Mutating a minibinder against hydroxymyristoyl-ACP dehydratase

The target is hydroxymyristoyl-ACP dehydratase from Burkholderiaceae.

Target sequence: MMTVTGGARCVIRDTVDASHAAIPGHFPGHPVVPAVVLLERVSRAVAQSYAGAAITRIEHVKFVEVLRPGEPFEIVLSIDDDIVSFQCAKDAGSLFASGRLRAEVNAA

Starting binder: GAEIEYDEDGNLYVPGLDLTKPSEEDKKKEKKILIGFPKKAEEKLSEEEKEKLKKIRKKYEKLLEKEEEPPKSIEELYRLFLRMAKQ

The two are predicted to dock like this:
């Protein structure tokens, strides 16, 4: 069990395949990963990195650039008590999304 | 209209949103997550693509009006999006 108040840092690598159910129709001829799909991946990363915690509140999220299907990216989590900060970056290091969330382990 | 608001740099920005007990104001923030698109990426679209985006947004806004209960988690938002995308 980790109870570090100075923050834990986790890195999760991911990609959203072009066959993902959310990609057809969004947008024909210009496929992009919807913001909610990215947030679902962040939510999975939080649950995996923080004892099955579920996100209960968004303090803020910011989407800077689109993610395209097939682009590799990293989710970097910084966890301090119930506060989770995340950053999403592509392999070239460009940051395309970030945010600050609240998560609860017993939010079932 | 349900215009999407951006920050000063054109980023899609969602301030404070309670996912477990969403308020009426929180529904507008959920909409940004469901149908939002960064402004700079939108500006790069052709006129034809911009029209497709407008049509898709109108479709999703109508579907959201029919939802009886607001989604109360990221998972519920995600599943709602998938339902809308299939129609």
């Amino acid at each position: 069990m980790m109870t570090v108040t100075g923050g834990a840092r986790c890195v999760i690598r991911d990609t959203v395949d072009a066959s993902h159910a959310a990609i057809p129709g969004h947008f024909p001829g210009h496929p992009v990963v919807p913001a909610v799909v990215l947030l679902e991946r962040v939510s999975r990363a939080v649950a995996q990195s923080y004892a099955g915690a579920a996100i209960t509140r968004i303090e803020h999220v910011k989407f800077v650039e689109v993610l395209r299907p097939g682009e590799p990216f990293e989710i970097v989590l910084s966890i301090d008590d119930d506060i989770v900060s995340f950053q999403c970056a592509k392999d070239a290091g460009s940051l395309f999304a970030s945010g600050r969330l609240r998560a609860e382990v017993n939010a079932a | 209209g349900a215009e999407i608001e951006y920050d000063e740099d054109g980023n899609l920005y969602v301030p404070g949103l309670d996912l477990t007990k969403p308020s009426e104001e929180d529904k507008k923030k959920e909409k940004k997550i469901l149908i939002g698109f960064p402004k700079k990426a939108e500006e790069k679209l052709s006129e034809e693509e911009k029209e497709k985006l407008k049509k898709i947004r109108k479709k999703y806004e109508k579907l959201l009006e029919k939802e009886e209960e607001p989604p109360k988690s990221i998972e519920e938002l995600y599943r709602l999006f998938l339902r809308m995308a299939k129609q």

All structures and binding effects here are computed, and only experiments could confirm them.

What does Asn11Trp + Ile56Leu do to the starting binder, our first baseline? Asn11 sits in a loop against the target's Lys62 and Val64, while Ile56, in helix 3, touches target Phe27.

Prediction: The variant scores below the baseline and is dropped. Leu56 adds contact with target His26, but Trp11 keeps only Val64, and binder Pro38 loses target Phe63 and Val64. The bulky indole may disturb this corner of the interface.

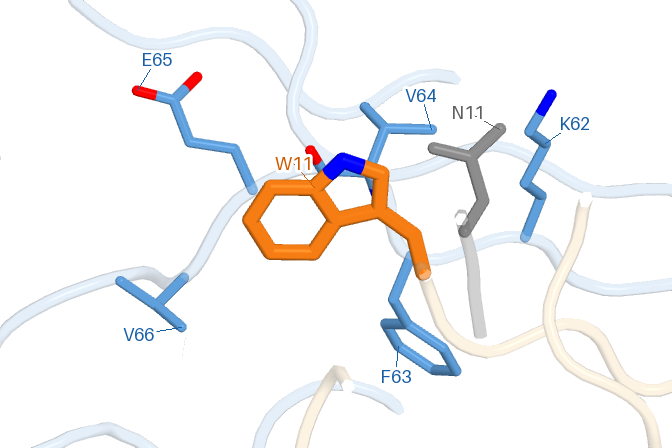
Asn11Trp near target Lys62 and Val64, with the old side chain gray, the new one orange and target residues blue. Only one of the repeated predictions is pictured each time, with dashes for its possible hydrogen bonds; a bond that most other predictions lack is treated as absent in the text.

How does Leu12Met + Val14Ala + Leu45Ile fare? Leu12 and Val14, in the binder's strand, pack against target Phe63 and Val61 respectively and share backbone hydrogen bonds with them. Loop residue Leu45 touches target His30.

Prediction: Predicted binding is much weaker, so the baseline stays. The strand's hydrogen bonds survive and Met12 still meets Phe63, but Ala14 and Ile45 lose their packing. Backbone pairing probably needs support from nonpolar side chains.

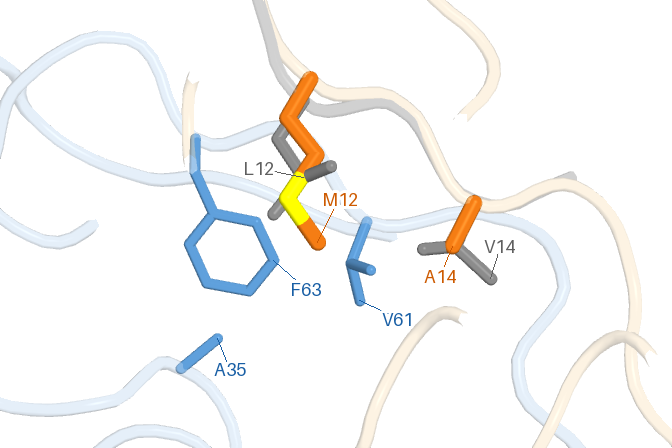
Leu12Met + Val14Ala beside target Ala35, Val61 and Phe63.

What about Leu12Phe + Tyr78Asn? Leu12 lies against target Phe63. Tyr78, in helix 4, hydrogen bonds to the target's His20 and rests against His20, Val37 and Glu40.

Prediction: This pair is computed to be unfavorable and is discarded. Phe12 preserves the contacts of leucine, whereas Asn78 retains only Glu40. The likelier cost is replacing a broad ring with a short polar group that covers less surface.

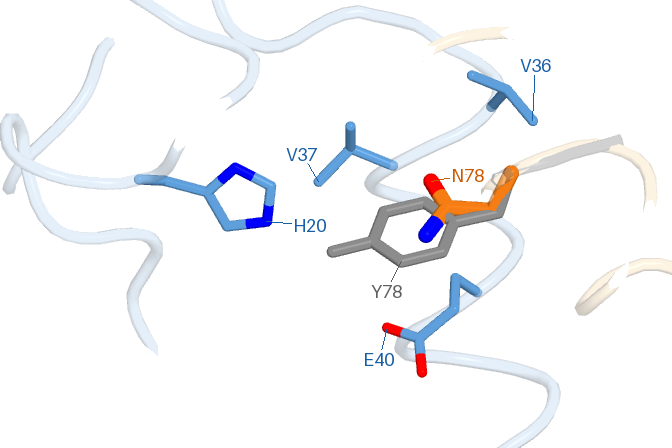
Tyr78Asn with target His20, Val37 and Glu40.

What happens with Val14Leu + Phe37Val + Phe81Ile? Val14 pairs with target Val61, and loop residue Phe37 touches target Phe27, Val32 and Val66. Phe81, in helix 4, sits among target Ala22, His26, Pro34 and Val36.

Prediction: The variant is inferior by the score and is not kept. Leu14 shifts its packing to target Ile58, Val37 reaches only Phe27, and Ile81 loses Ala22. All remain hydrophobic, which suggests that shape matters too.

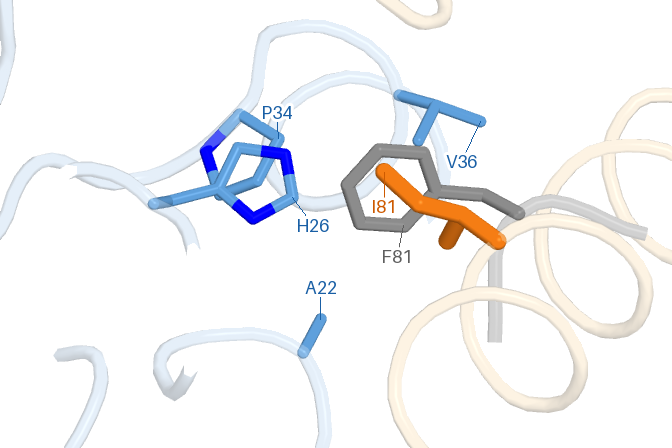
Phe81Ile among target Ala22, His26, Pro34 and Val36.

How does the binder respond to Val14Gln + Ile74His? Val14 contacts target Val61, and Ile74, in helix 4, nestles among target Leu39, Glu40, Ser43 and Ile55.

Prediction: It scores far below the baseline, which stands. The binder cannot be placed reliably on the target, so there are no new contacts to interpret. Burying polar groups at two largely nonpolar sites is a plausible cause.

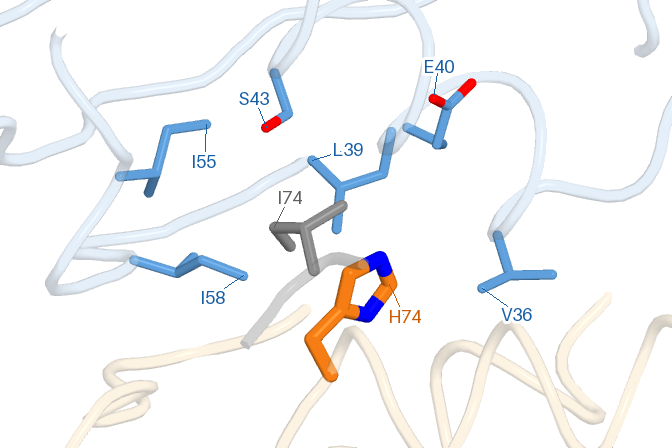
Ile74His with target Leu39, Glu40, Ser43 and Ile55.

What comes of Leu12Phe + Tyr13Val + Phe37Met? In the strand, Leu12 touches target Phe63 and Tyr13 touches target His60. Phe37 meets the target's Phe27, Val32 and Val66.

Prediction: Predicted binding is stronger, and this variant becomes the baseline. Phe12 keeps Phe63, Val13 packs against target Lys62, and Met37 only grazes Val32. Binder Leu34 and Leu77 now reach target Val36, although binder Ile33 loses its backbone bond there. Valine's preference for strands or the wider repacking may help, but no single mutation can be credited.

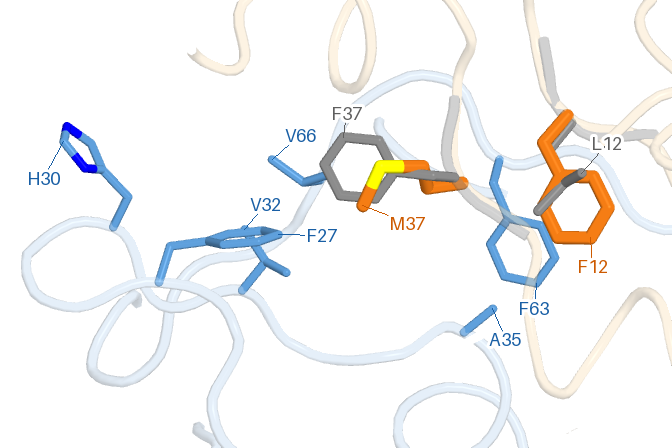
Leu12Phe + Phe37Met near target Phe27, Val32, Phe63 and Val66.

Where does Phe12Leu + Phe81Tyr land? Phe12 rests on target Phe63, and Phe81 on target Ala22, Pro34 and Val36.

Prediction: The pair is predicted to be harmless but brings no gain, so the baseline is unchanged. Leu12 holds the same contacts. Tyr81 keeps the ring's packing and adds hydrogen bonds to the target backbone at Ala22 and Gly25, which may merely repay the cost of taking its hydroxyl out of water.

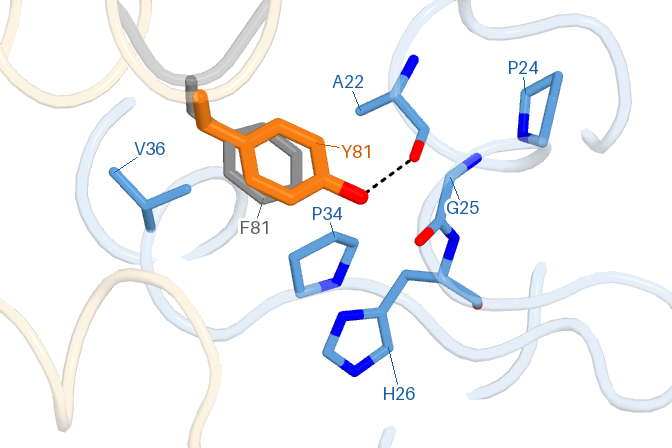
Phe81Tyr beside target Ala22, Gly25, Pro34 and Val36.

What is the effect of Asn11Tyr + Gly16Asn + Glu49Gln? Asn11 touches target Lys62 and Val64, loop residue Gly16 shares a backbone bond with target Glu59, and Glu49, in helix 3, hydrogen bonds to target His30.

Prediction: The combination scores below the baseline and is set aside. Tyr11 keeps both partners, Asn16 adds hydrogen bonds to target Arg57 and Ile58, and Gln49 trades His30 for target Phe27. These contacts do not readily explain the decline.

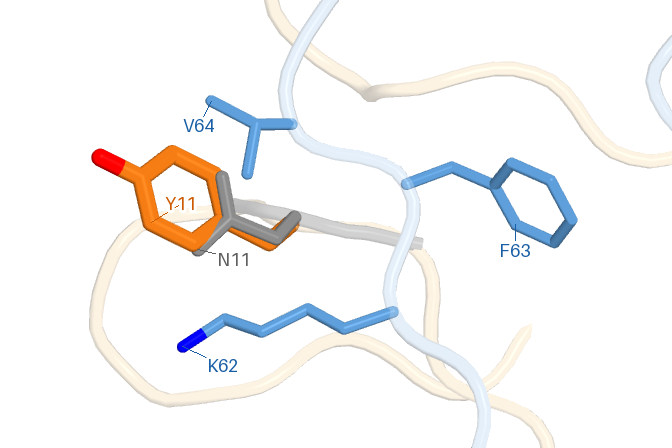
Asn11Tyr next to target Lys62, Phe63 and Val64.

What does Phe12Tyr + Tyr78Asp do? Phe12 pairs with target Phe63, while Tyr78 covers target His20, Val37 and Glu40.

Prediction: It is computed to be strongly unfavorable and is dropped. Tyr12 maintains the strand contacts, but Asp78 loses His20 and Val37 and puts a negative charge beside Glu40. Repulsion on top of lost packing could explain why the fall is steeper than in the Asn78 variant.

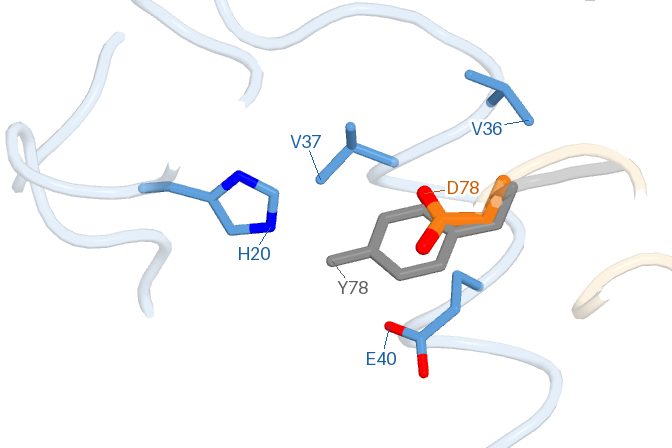
Tyr78Asp with target His20, Val37 and Glu40.

How about Leu19Ile + Ile56Val? Loop residue Leu19 lies against target Ile55 and Thr56, with a backbone bond to the latter. Ile56 only brushes target Gly25 in this baseline.

Prediction: Predicted binding is about the same, and the baseline stays. Ile19 keeps Thr56 and exchanges Ile55 for target Arg57 and Ile58, while Val56 remains marginal. Both sites seem to accept these conservative swaps.

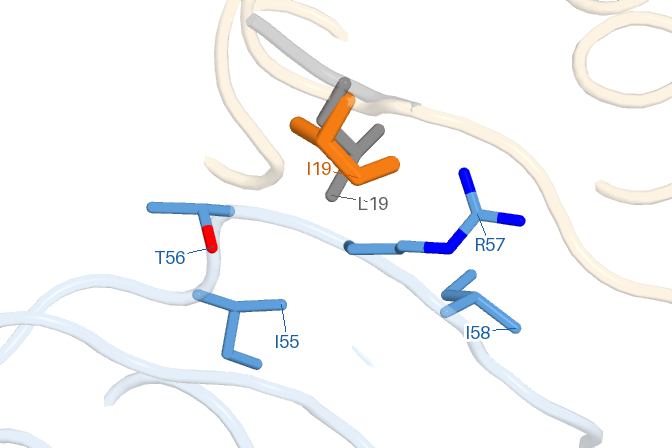
Leu19Ile along target Ile55, Thr56, Arg57 and Ile58.

What follows from the loop mutations Asp7Lys + Asn11Gln + Leu17Asp? Asp7 grazes target Lys62, and Asn11 touches target Lys62 and Val64. Leu17 meets target Ile58 through both packing and a backbone bond.

Prediction: The set is predicted to be very harmful and is discarded. Gln11 keeps its partners, Lys7 has no lasting contact, and Asp17 retains the backbone bond but loses the packing. Charge beside nonpolar Ile58 is a likely cost, and Lys7 may also repel Lys62.

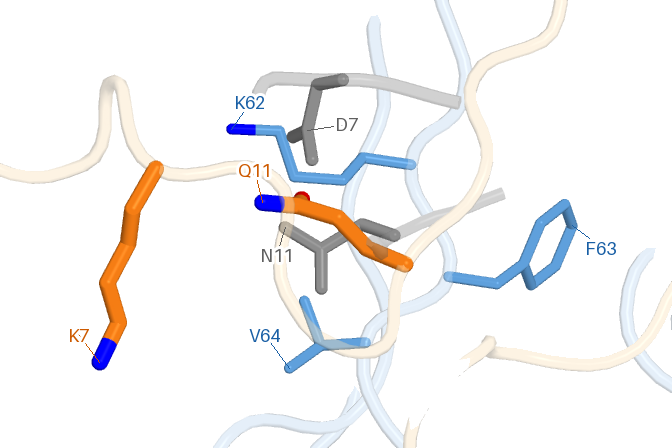
Asp7Lys + Asn11Gln near target Lys62, Phe63 and Val64.

What happens in helix 3 with Glu49Leu + Leu64Phe? Glu49 hydrogen bonds to target His30, and binder Leu64 has no consistent contact with the target.

Prediction: The variant is superior by the score and becomes the baseline. Leu49 packs against His30, while Phe64 stays off the interface. A nonpolar contact with the histidine ring may be worth more than a hydrogen bond that competes with water, though Phe64 could contribute through the binder's own fold.

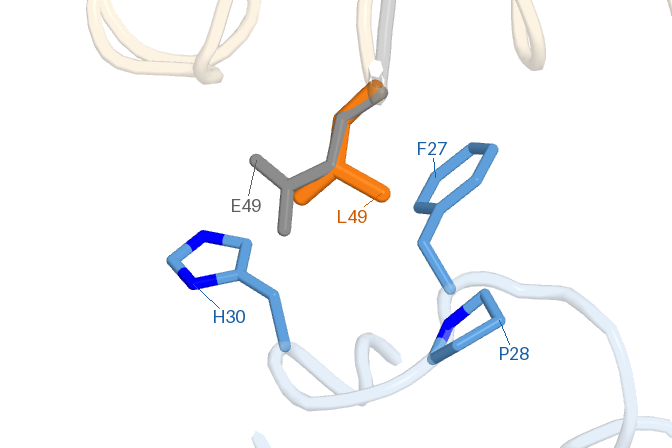
Glu49Leu beside target Phe27, Pro28 and His30.

How does Pro15Arg + Leu82Ser fare? Pro15, just past the binder's strand, lightly touches target Ile58, Glu59 and His60. Leu82, in helix 4, covers target Ala21 and Ala22.

Prediction: Predicted binding is far weaker, so neither mutation is kept. Arg15 gains a hydrogen bond and packing with His60, but Ser82 loses hold of the target. Uncovering the alanines, giving up proline's rigidity, or both may outweigh the new bond.

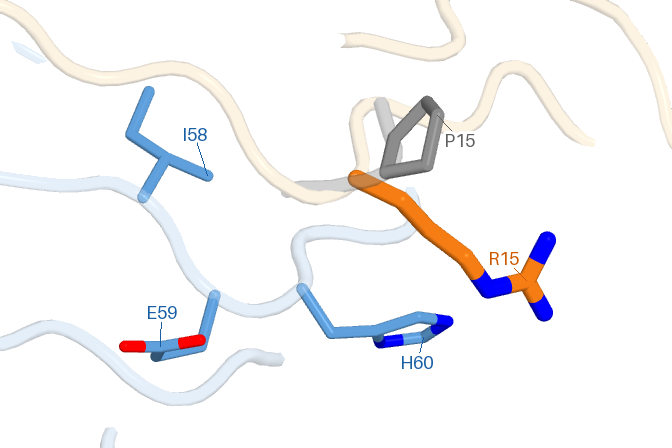
Pro15Arg with target Ile58, Glu59 and His60.

What about Leu45Arg + Ile56Gln? In the current baseline, Leu45 leans on target His30 and Ile56 on target Phe27.

Prediction: This pair scores below the baseline and is dropped. Both new side chains touch Phe27, and Gln56 bonds to the backbone of target Gly25, but binder Tyr60 loses its hydrogen bond to target His26. This ring-rich target loop may prefer nonpolar neighbors.

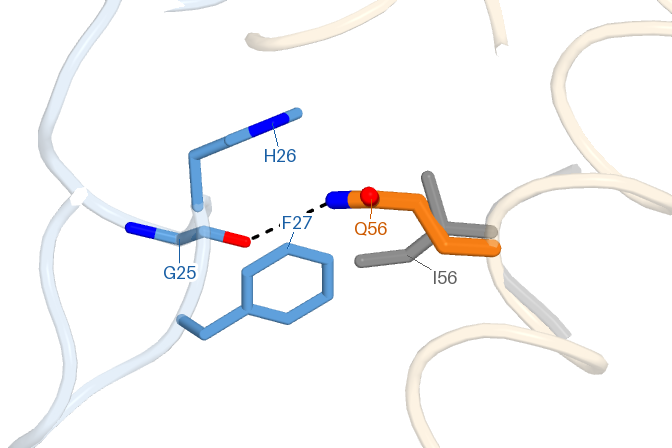
Ile56Gln near target Gly25, His26 and Phe27.

Where does Leu17Phe + Leu49Ile land? Leu17 lies against target Ile58, and Leu49 against target His30.

Prediction: It scores about level with the baseline, which is retained. Phe17 preserves both packing and the backbone bond with Ile58, and Ile49 moves to target Phe27. Given the earlier Asp17 variant, hydrophobic character seems to matter more than exact size at position 17.

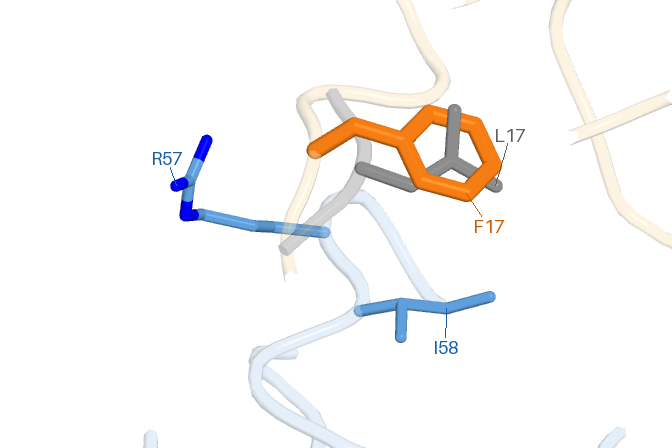
Leu17Phe beside target Arg57 and Ile58.

What does Leu77Val + Phe81Met do in helix 4? Both original residues touch target Val36, and Phe81 also reaches target Ala22, His26 and Pro34.

Prediction: The change is computed to be unfavorable and is not adopted. Val77 still meets Val36, but Met81 loses Ala22 and His26. A flexible chain probably fills this site less well than a flat ring, although the smaller Val77 may share the blame.

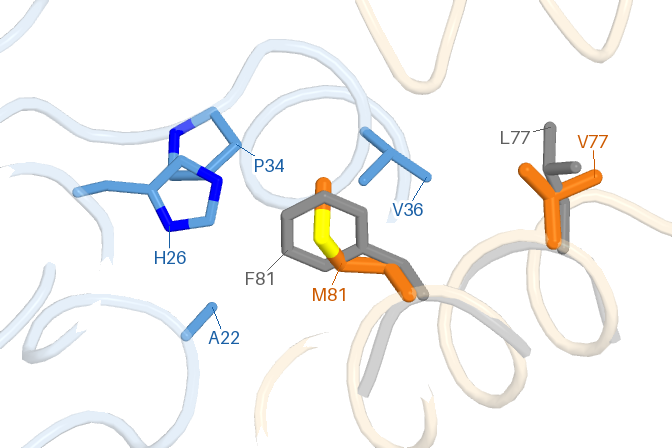
Leu77Val + Phe81Met among target Ala22, His26, Pro34 and Val36.

What comes of Glu75Gln + Phe81Leu + Leu82Phe in the same helix? Glu75 hydrogen bonds to target Ser43, Phe81 occupies its site by target His26 and Pro34, and Leu82 covers target Ala21 and Ala22.

Prediction: Predicted binding is weaker, and the baseline holds. Phe82 adds target His20, but Gln75 loses the Ser43 bond and Leu81 no longer reaches His26. This again hints that position 81 needs a ring, without isolating that effect.

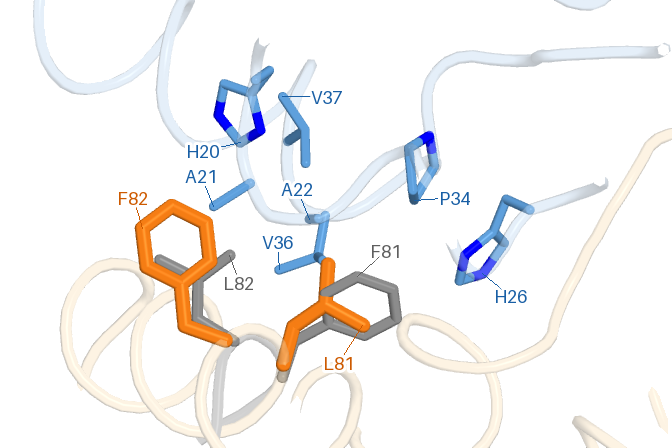
Phe81Leu + Leu82Phe near target His20, Ala21, Ala22 and His26.

How does the binder respond to Asp18Met + Leu34Ile? Loop residue Asp18 skims target Thr56 and Arg57, while Leu34, in helix 1, touches target Val36.

Prediction: The pair is computed to be roughly neutral and is not carried forward. Met18 packs against Arg57, and Ile34 loses regular contact with the target. The gain and loss may cancel, or both may be minor.

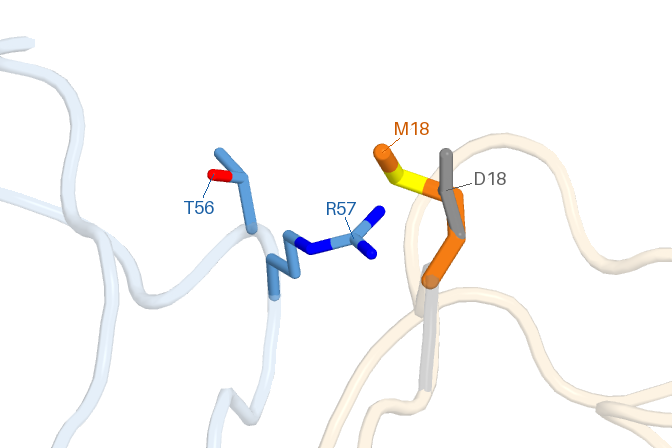
Asp18Met next to target Thr56 and Arg57.

What is the effect of Phe12Met + Tyr78Leu? Phe12 pairs with target Phe63. Tyr78 hydrogen bonds to target His20 and also rests on target Val37 and Glu40.

Prediction: The mutations are predicted to be harmless, with no clear gain, so the baseline remains. Met12 keeps the strand contacts, and Leu78 packs against target Val36 and Glu40 without the His20 bond. Set beside the Asn78 and Asp78 variants, this suggests that nonpolar bulk matters more here than the hydroxyl.

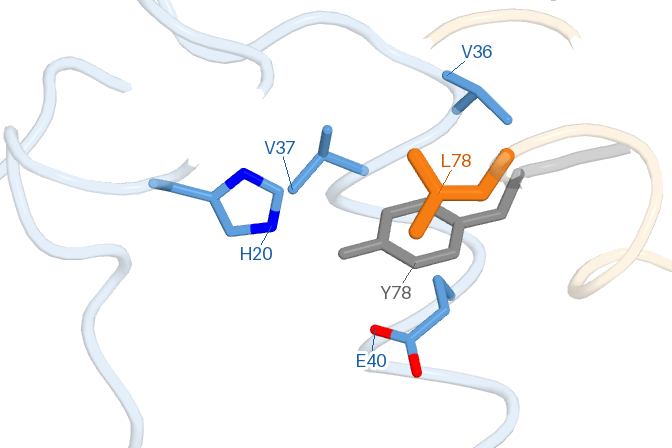
Tyr78Leu with target His20, Val36, Val37 and Glu40.

The best design overall carries Leu12Phe + Tyr13Val + Phe37Met + Glu49Leu + Leu64Phe. Its predicted binding is much stronger than that of the starting binder, and its interface is modelled with confidence.

Final binder: GAEIEYDEDGNFVVPGLDLTKPSEEDKKKEKKILIGMPKKAEEKLSEELKEKLKKIRKKYEKLFEKEEEPPKSIEELYRLFLRMAKQ

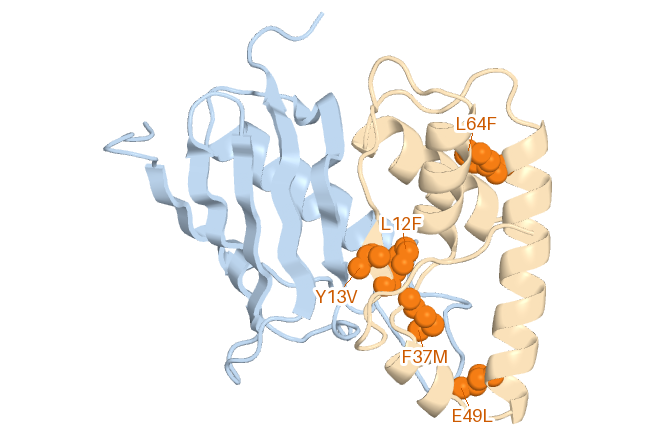
The final complex, with the target pale blue, the binder pale orange and side chains that differ from the start as orange spheres.

The predictions favor a binder whose residues 12 to 19 form backbone bonds with the target's Phe63, Val61, Glu59, Ile58 and Thr56, backed by nonpolar side chains. Binder position 12 accepts Leu, Phe or Met, position 17 Leu or Phe, and position 19 Leu or Ile. Every variant replacing binder Asn11 or Val14 scores lower, though always with other mutations present.

In the binder's helix 4, the predictions favor Ile74 against target Leu39 and Ile55, Tyr or Leu at 78, an aromatic ring at 81 beside target Pro34 and Val36, and Leu82 over target Ala21 and Ala22. Aliphatic residues at binder positions 45, 49 and 56 appear to suit the target's Phe27 and His30. The changes to avoid are small or polar replacements at these packing sites, especially an aspartate facing target Glu40 or Ile58, and trades that give up packing for an extra hydrogen bond.